User: What is the target?

Advisor: It is a putative transposase from Selenomonas, a YhgA-like domain-containing protein, possibly just one domain of it. The site is mostly helical, mixing nonpolar side chains and glycines with charged residues.

User: Here is the target: MKAHEREVMNMVGVEWDEKLFREAVFEDGLEQGLEQGRISAVLNMLKEKLPLEMIARISEMSVEKIREIGKTHSLL

And the starting 77-residue minibinder: SLREKLKKAFIEESTKLFEIFLKEVNKTKDPEMKERIIRTAIKNAEFYINQGVKFGMKKEDLIEKFLKTKIKELKNQ

Predicted starting complex, target first:
Amino acid sequence: MKAHEREVMNMVGVEWDEKLFREAVFEDGLEQGLEQGRISAVLNMLKEKLPLEMIARISEMSVEKIREIGKTHSLL
Amino acid sequence: SLREKLKKAFIEESTKLFEIFLKEVNKTKDPEMKERIIRTAIKNAEFYINQGVKFGMKKEDLIEKFLKTKIKELKNQ
């Protein structure tokens, strides 16, 4: 970690532990990976033009959420 | 530990999703639609394998989990 980043954290009075910070970043990355994986699956299914009801069954998402994801990524 | 619980949840979610893809393939009669579902399943498995490697999981172990899921699904036909 760069020294100035640690110094800034100390200056704002945030008590921190480098090990706990690294663990939190790792754990957040895993949780984001799970969400990204489900979204990636929806995007790939939309690119393959699978029926929306099938995408909903596979992803366990509503058709409305799937349409939102598709529009956000210019696939619908 | 929380780290290990998250790794386990990651593996369980990825293999569950792969199993669902395989079940949809088995329900589908149209060969072109089967191929589309299979391509999507493989791309999704690849995504989870790449993410797992970033978090220190072995690529071979992840691949083996997906193969075991495929064998399990074939046995349940």
């Amino acid at each position: 970690m760069k020294a100035h980043e640690r110094e800034v954290m100390n200056m704002v009075g945030v008590e921190w532990d480098e090990k706990l910070f690294r663990e939190a970043v790792f754990e957040d990355g895993l949780e984001q990976g799970l969400e990204q994986g489900r979204i990636s699956a929806v995007l790939n299914m939309l690119k393959e033009k699978l029926p929306l009801e099938m995408i909903a069954r596979i992803s366990e998402m509503s058709v409305e959420k799937i349409r939102e994801i598709g529009k956000t990524h210019s696939l619908l | 530990s929380l780290r290990e619980k998250l790794k386990k949840a990651f593996i369980e979610e990825s293999t569950k999703l792969f199993e669902i893809f395989l079940k949809e393939v088995n329900k589908t009669k149209d060969p072109e639609m089967k191929e589309r579902i299979i391509r999507t399943a493989i791309k999704n498995a690849e995504f989870y394998i790449n993410q797992g490697v970033k978090f220190g999981m072995k690529k071979e172990d992840l691949i083996e989990k997906f193969l075991k899921t495929k064998i399990k699904e074939l046995k349940n036909q």

How should I read the results of substitutions in this binder?

Advisor: Every structure is predicted and every binding outcome inferred from those models, with nothing measured. Each trial is compared with the baseline, the best design so far.

User: Binder Arg39 forms a salt bridge with target Glu48. Suppose someone changes arginine 39 to tryptophan. Is that an upgrade for binding?

Advisor: No, a predicted downgrade. The binder cannot be placed reliably, perhaps because a charge pair gives way to a bulky neutral ring.

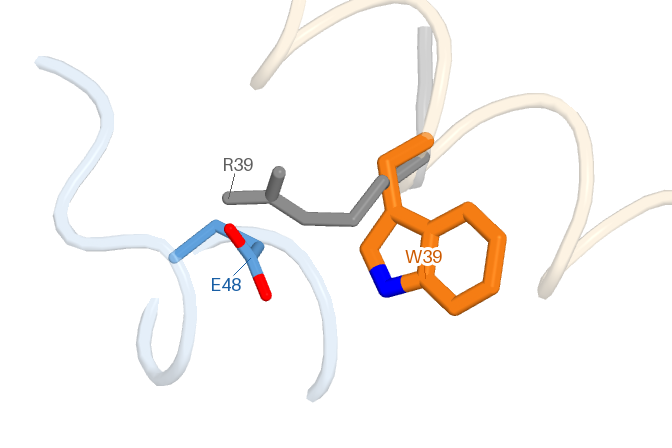
Arginine 39 to tryptophan beside target Glu48, with the old side chain gray, the new one orange and target residues blue. These views use one predicted model apiece and draw its polar contacts as dashes; a bond that most other predictions lack is treated as absent in the text.

User: Binder Ile37 rests against target Leu50 and Met54. Would isoleucine 37 to leucine tighten or loosen the grip?

Advisor: Tighten it, by prediction, so leucine joins the baseline. It touches the same pair, and its different branching may fit this nonpolar patch better.

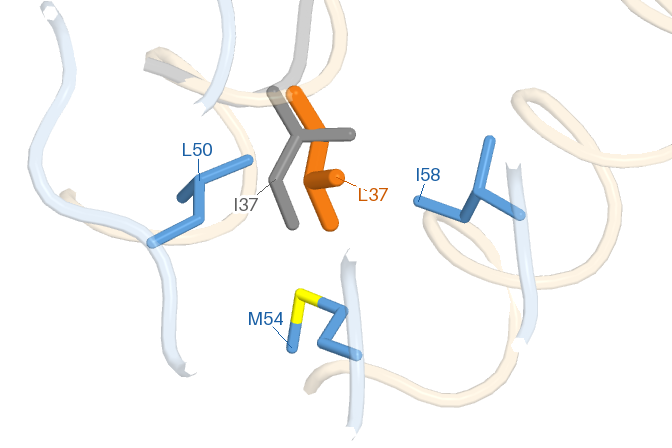
Isoleucine 37 to leucine, with target Leu50, Met54 and Ile58.

User: Binder Glu24 touches target Met54 and Ile58 and pairs with Arg57, while binder Met57, in a loop, grazes target Leu30. Can glutamate 24 to lysine plus methionine 57 to aspartate out-bind the baseline?

Advisor: No, it is predicted to fall far short. No dependable arrangement emerges. Lysine may repel target Arg57, and aspartate may suit its nonpolar neighbor poorly.

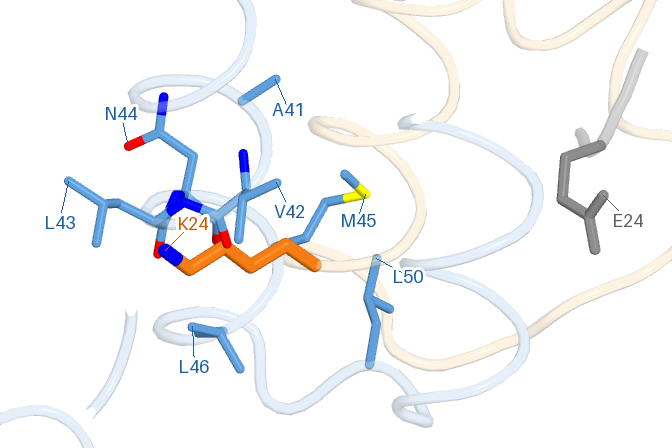
Glutamate 24 to lysine, overlaid on the earlier design's pose, with target Ala41 through Leu46 and Leu50.

User: Binder Asn44 hydrogen-bonds to the backbone of target Gly37. Would asparagine 44 to proline be an upgrade?

Advisor: No, a computed downgrade. Proline touches target Ala41 but loses the hydrogen bond, and probably strains the binder's second helix.

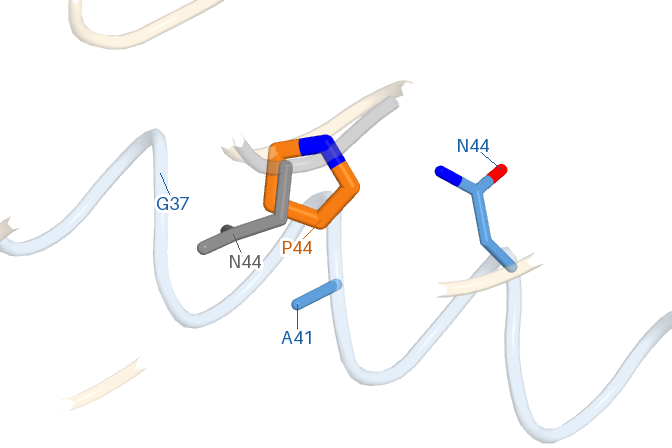
Asparagine 44 to proline, with target Gly37, Ala41 and Asn44.

User: Binder Phe10 covers target Leu30 and Leu34, and binder Glu13 also meets Leu34. Would phenylalanine 10 to leucine with glutamate 13 to isoleucine tighten or loosen the grip?

Advisor: Loosen it greatly, the models suggest. Both new residues touch target Leu34, but position 10 no longer reaches Leu30. Losing the ring may matter, though neither substitution is tested alone.

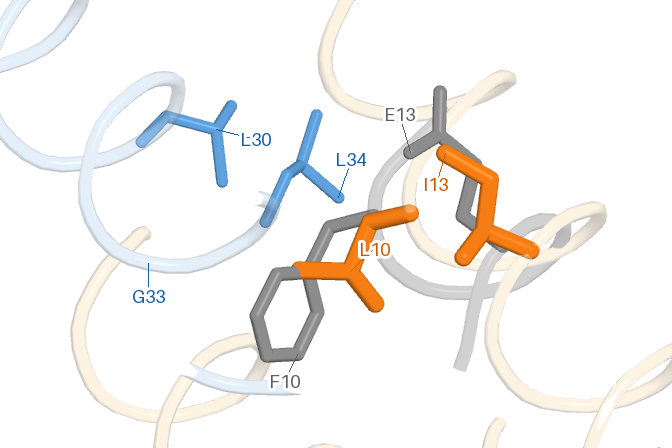
Phenylalanine 10 to leucine and glutamate 13 to isoleucine, with target Leu30, Gly33 and Leu34.

User: Binder Leu6 touches target Phe26 and Glu27. Binder Tyr48 lies on target Leu34 and Gly37, hydrogen-bonding to the Leu34 and Arg38 backbone. Can leucine 6 to arginine plus tyrosine 48 to phenylalanine out-bind the baseline?

Advisor: Yes, it is predicted to, and both carry forward. Arginine forms a salt bridge with target Glu27, while phenylalanine keeps the ring's packing without the hydrogen bonds. The charge pair plausibly helps, but the credit cannot be divided.

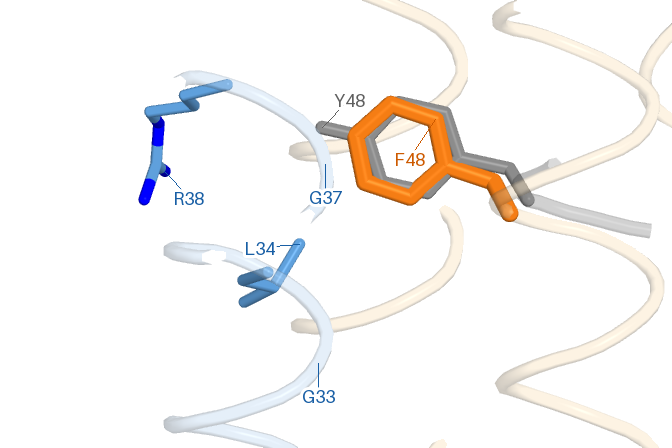
Tyrosine 48 to phenylalanine, with target Gly33, Leu34, Gly37 and Arg38.

User: Binder Ala9 has no consistent contact, and binder Thr40 meets target Asn44 and Met45. Suppose someone changes alanine 9 to lysine and threonine 40 to isoleucine. An upgrade?

Advisor: Yes, a predicted upgrade, and both enter the baseline. Lysine pairs with target Glu31, and isoleucine adds target Glu48 and Leu50 to threonine's contacts. Matched charge, fuller packing or both could be responsible.

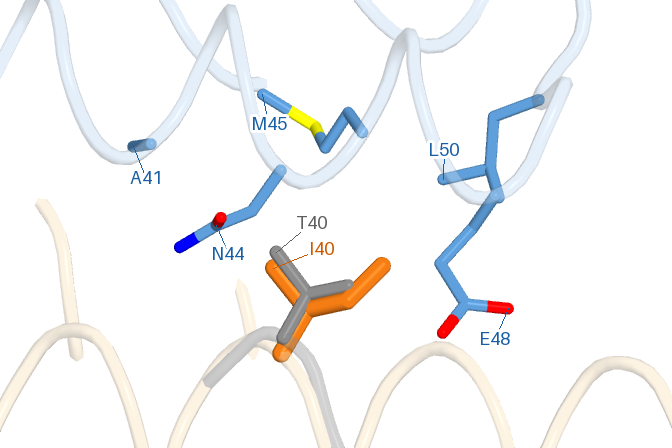
Threonine 40 to isoleucine, with target Asn44, Met45, Glu48 and Leu50.

User: Binder Ser14 just brushes target Leu34. Would serine 14 to tryptophan tighten or loosen the grip?

Advisor: Loosen it sharply, by prediction. Tryptophan finds no lasting target contact, and binder Arg36 loses its salt bridge to target Glu48. The ring may be too large for this spot on the first helix.

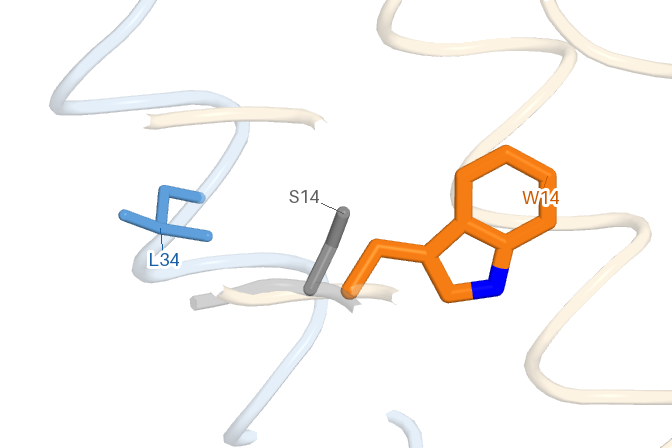
Serine 14 to tryptophan, with target Leu34.

User: Binder Arg39 pairs with target Glu48, and binder Phe48 lies on target Leu34 and Gly37. Can arginine 39 to serine plus phenylalanine 48 to leucine out-bind the baseline?

Advisor: No, it falls short in the models. Leucine keeps both partners, but serine has none. The missing salt bridge is a plausible cost, though the smaller leucine may contribute.

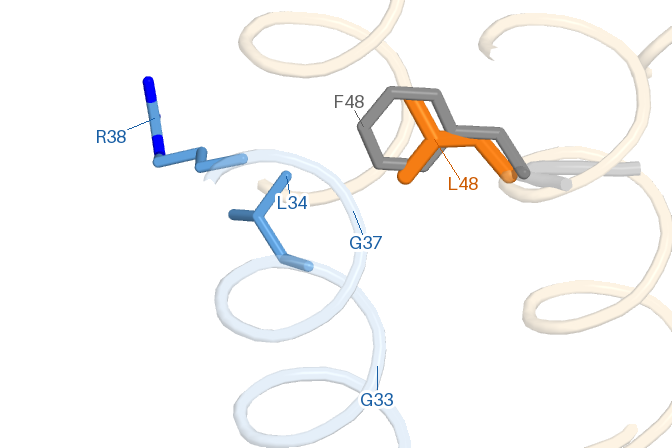
Phenylalanine 48 to leucine, with target Gly33, Leu34, Gly37 and Arg38.

User: Binder Leu17 touches target Ile58, and binder Arg36 holds target Glu48 by a salt bridge and a backbone hydrogen bond. Would leucine 17 to isoleucine with arginine 36 to histidine be an upgrade?

Advisor: No, an expected downgrade. Isoleucine meets target Arg38 instead, and histidine offers Glu48 only a hydrogen bond. Either the shifted packing or the lost charge could hurt.

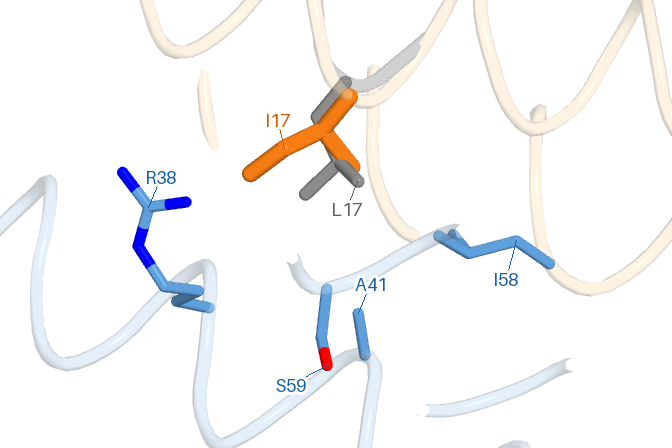
Leucine 17 to isoleucine, with target Arg38, Ala41, Ile58 and Ser59.

User: Binder Phe10 spans target Leu30 and Leu34, and binder Met57 skims Leu30. Would phenylalanine 10 to tyrosine with methionine 57 to leucine tighten or loosen the grip?

Advisor: Neither, the predictions suggest, so the baseline stays. Tyrosine keeps both leucines and adds target Gly33, while the new leucine settles against Leu30. These conservative changes probably offer equivalent packing.

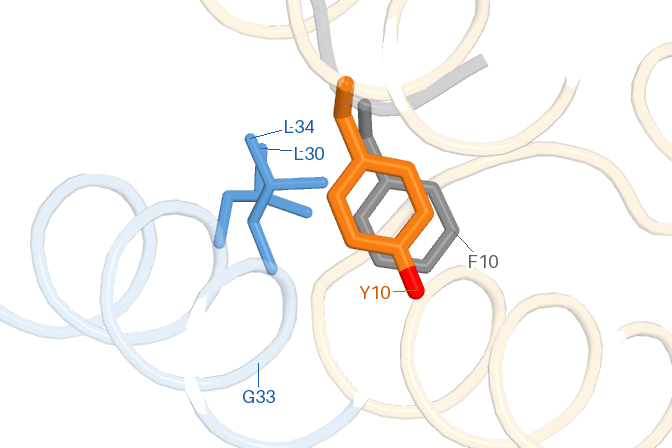
Phenylalanine 10 to tyrosine, with target Leu30, Gly33 and Leu34.

User: Binder Gln51 sits against target Gly33. Can glutamine 51 to isoleucine out-bind the baseline?

Advisor: No, it is a predicted tie. Isoleucine covers the same glycine, suggesting that polarity matters little here.

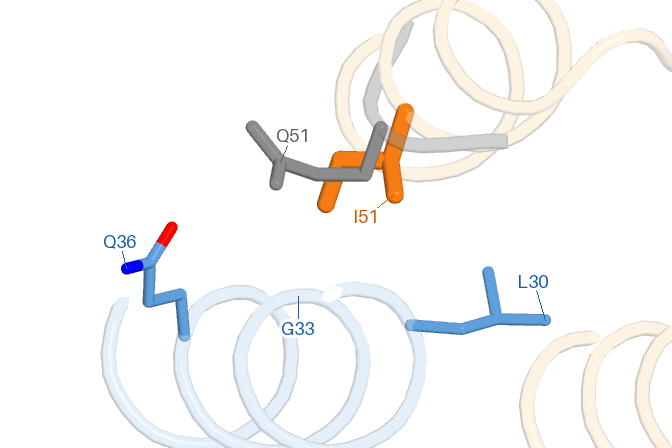
Glutamine 51 to isoleucine, with target Leu30, Gly33 and Gln36.

User: Suppose someone changes only phenylalanine 10 to tyrosine, over target Leu30 and Leu34. An upgrade?

Advisor: No, more of a wash in the models. Both contacts persist, and binder Gln51 trades target Gly33 for a hydrogen bond to Gln36. The shared ring seems to do the work.

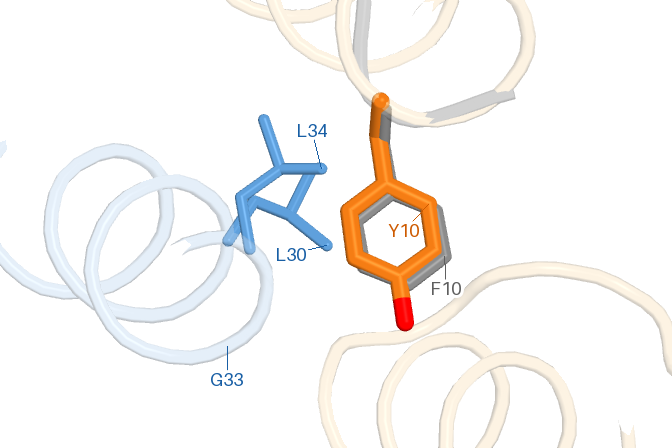
Phenylalanine 10 to tyrosine, beside target Leu30, Gly33 and Leu34.

User: Binder Glu19 has no regular target partner, and binder Met57 hardly reaches target Leu30. Would glutamate 19 to lysine with methionine 57 to leucine tighten or loosen the grip?

Advisor: Likely neither, as computed. Lysine also finds no partner, and leucine's contact with Leu30 apparently adds little.

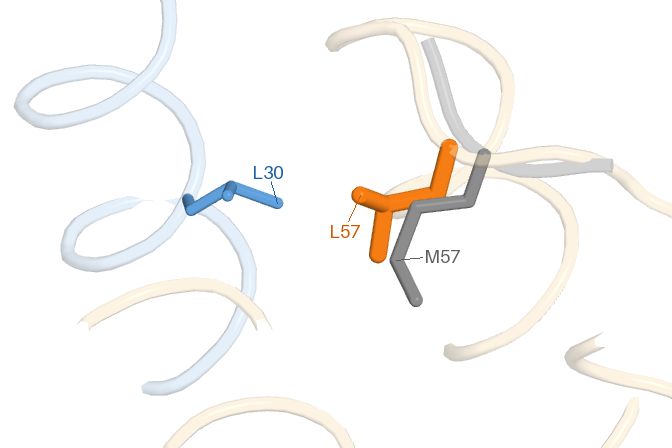
Methionine 57 to leucine, with target Leu30.

User: Binder Phe21 nestles among target Ala41, Met45 and Ile58, and binder Phe48 covers target Leu34 and Gly37. Can phenylalanine 21 to tyrosine plus phenylalanine 48 to arginine out-bind the baseline?

Advisor: No, predicted binding falls far short, with no trustworthy placement. Both substitutions bring polar groups to nonpolar surfaces, so either could be responsible.

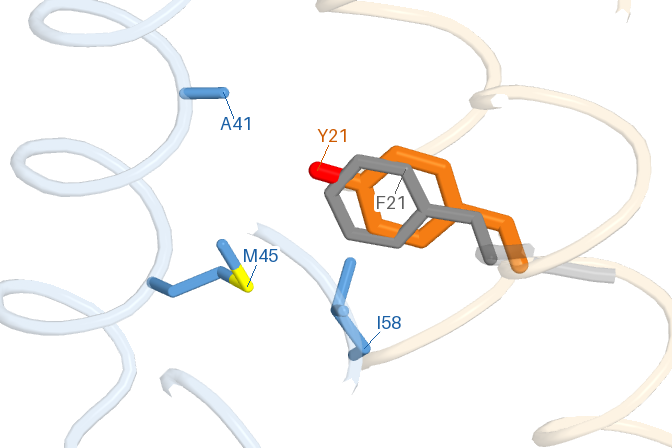
Phenylalanine 21 to tyrosine, with target Ala41, Met45 and Ile58.

User: Binder Phe10 touches target Leu30 and Leu34, while binder Ile38 lacks a stable contact. Would phenylalanine 10 to tyrosine with isoleucine 38 to leucine be an upgrade?

Advisor: No, a predicted wash. Tyrosine keeps both partners and leucine gains none, which probably leaves the interface much as it is.

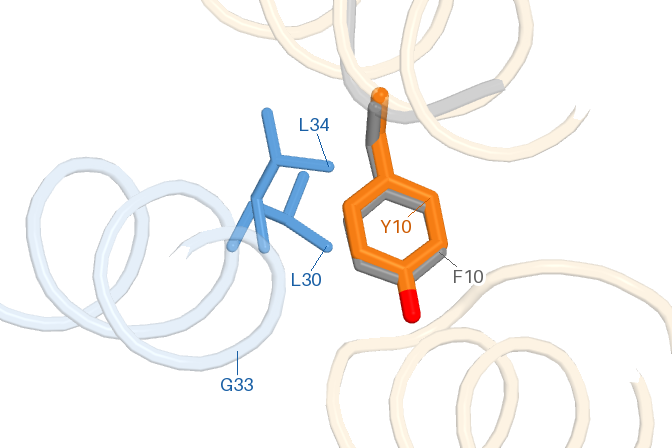
Phenylalanine 10 to tyrosine, near target Leu30, Gly33 and Leu34.

User: Binder Arg36 pairs with target Glu48, and binder Phe48 rests on target Leu34 and Gly37. Would arginine 36 to glutamine with phenylalanine 48 to tyrosine tighten or loosen the grip?

Advisor: Neither, by prediction. Glutamine hydrogen-bonds to target Glu48 and touches Leu50, while tyrosine regains its backbone bonds to target Leu34 and Arg38. These may offset the lost salt bridges from binder positions 36 and 13.

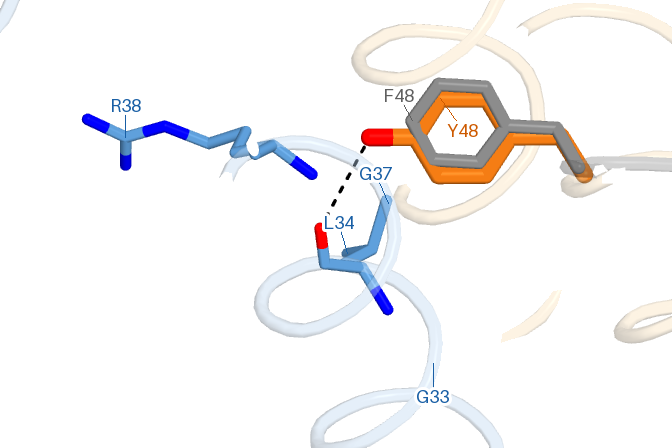
Phenylalanine 48 to tyrosine, with target Gly33, Leu34, Gly37 and Arg38.

User: Binder Phe10 meets target Leu30 and Leu34, and binder Thr15 has no persistent contact. Can phenylalanine 10 to tyrosine plus threonine 15 to isoleucine out-bind the baseline?

Advisor: No, the models have them level. The ring keeps its partners and isoleucine finds none, so its extra nonpolar surface probably goes unused.

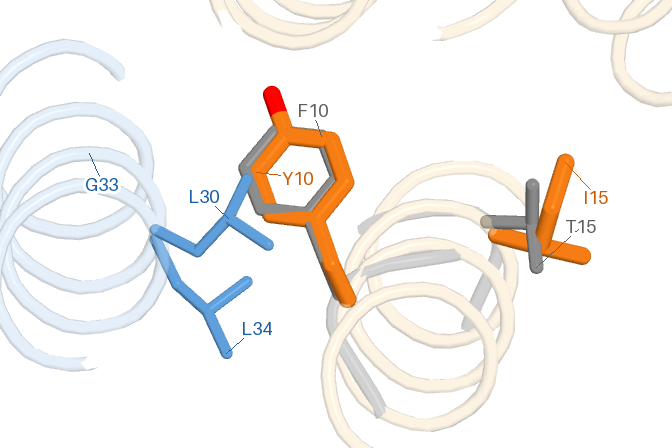
Phenylalanine 10 to tyrosine and threonine 15 to isoleucine, with target Leu30, Gly33 and Leu34.

User: Binder Leu17 and Glu24 both touch target Ile58, and Glu24 also meets target Met54 and pairs with Arg57. Suppose someone changes leucine 17 to histidine and glutamate 24 to histidine. An upgrade?

Advisor: No, a predicted downgrade. The histidines retain the packing partners, but the salt bridge disappears. That loss, or added polarity against target Ile58, may explain it.

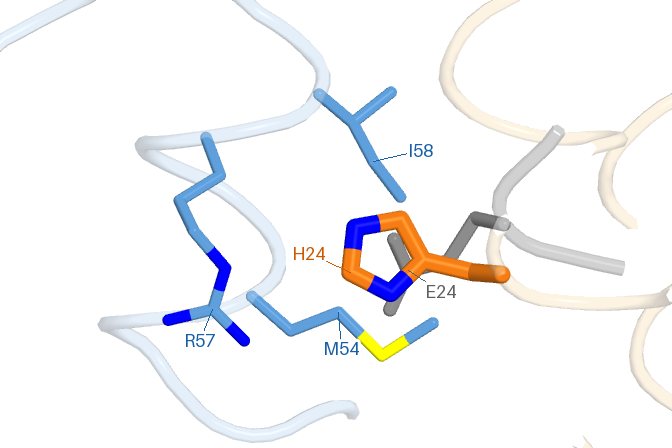
Glutamate 24 to histidine, with target Met54, Arg57 and Ile58.

User: Which design is best overall?

Advisor: The one combining leucine 6 to arginine, alanine 9 to lysine, isoleucine 37 to leucine, threonine 40 to isoleucine and tyrosine 48 to phenylalanine. It is predicted to bind far better than the start, with a confidently modelled interface.

Its sequence is: SLREKRKKKFIEESTKLFEIFLKEVNKTKDPEMKERLIRIAIKNAEFFINQGVKFGMKKEDLIEKFLKTKIKELKNQ

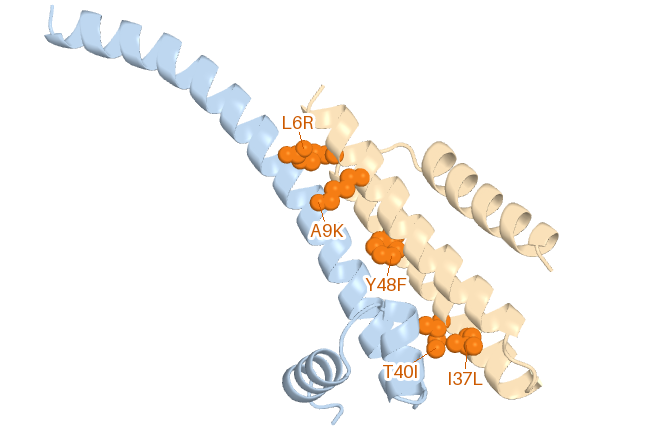
The final complex, with the target pale blue, the binder pale orange and side chains that differ from the start as orange spheres.

User: What does this target want from a binder?

Advisor: The predictions favor two helices with a nonpolar center. Binder positions 10 and 48 suit phenylalanine or tyrosine, covering target Leu30, Leu34 and Gly37. Binder Leu17, Phe21, Leu37 and Ile40 supply nonpolar side chains for the patch around target Met45, Leu50, Met54 and Ile58.

Around that center they favor complementary charges: binder Arg6 and Lys9 facing target Glu27 and Glu31, binder Glu24 facing target Arg57, and binder Arg36 and Arg39 facing target Glu48, though glutamine may serve at 36.

They argue against proline at binder position 44 and tryptophan at 14 or 39. Paired substitutions also suggest avoiding a smaller side chain at 10, polar groups at 17 or 21, arginine at 48 and loss of the acid at 24. Among the gains, only Leu37 is isolated by a trial of its own.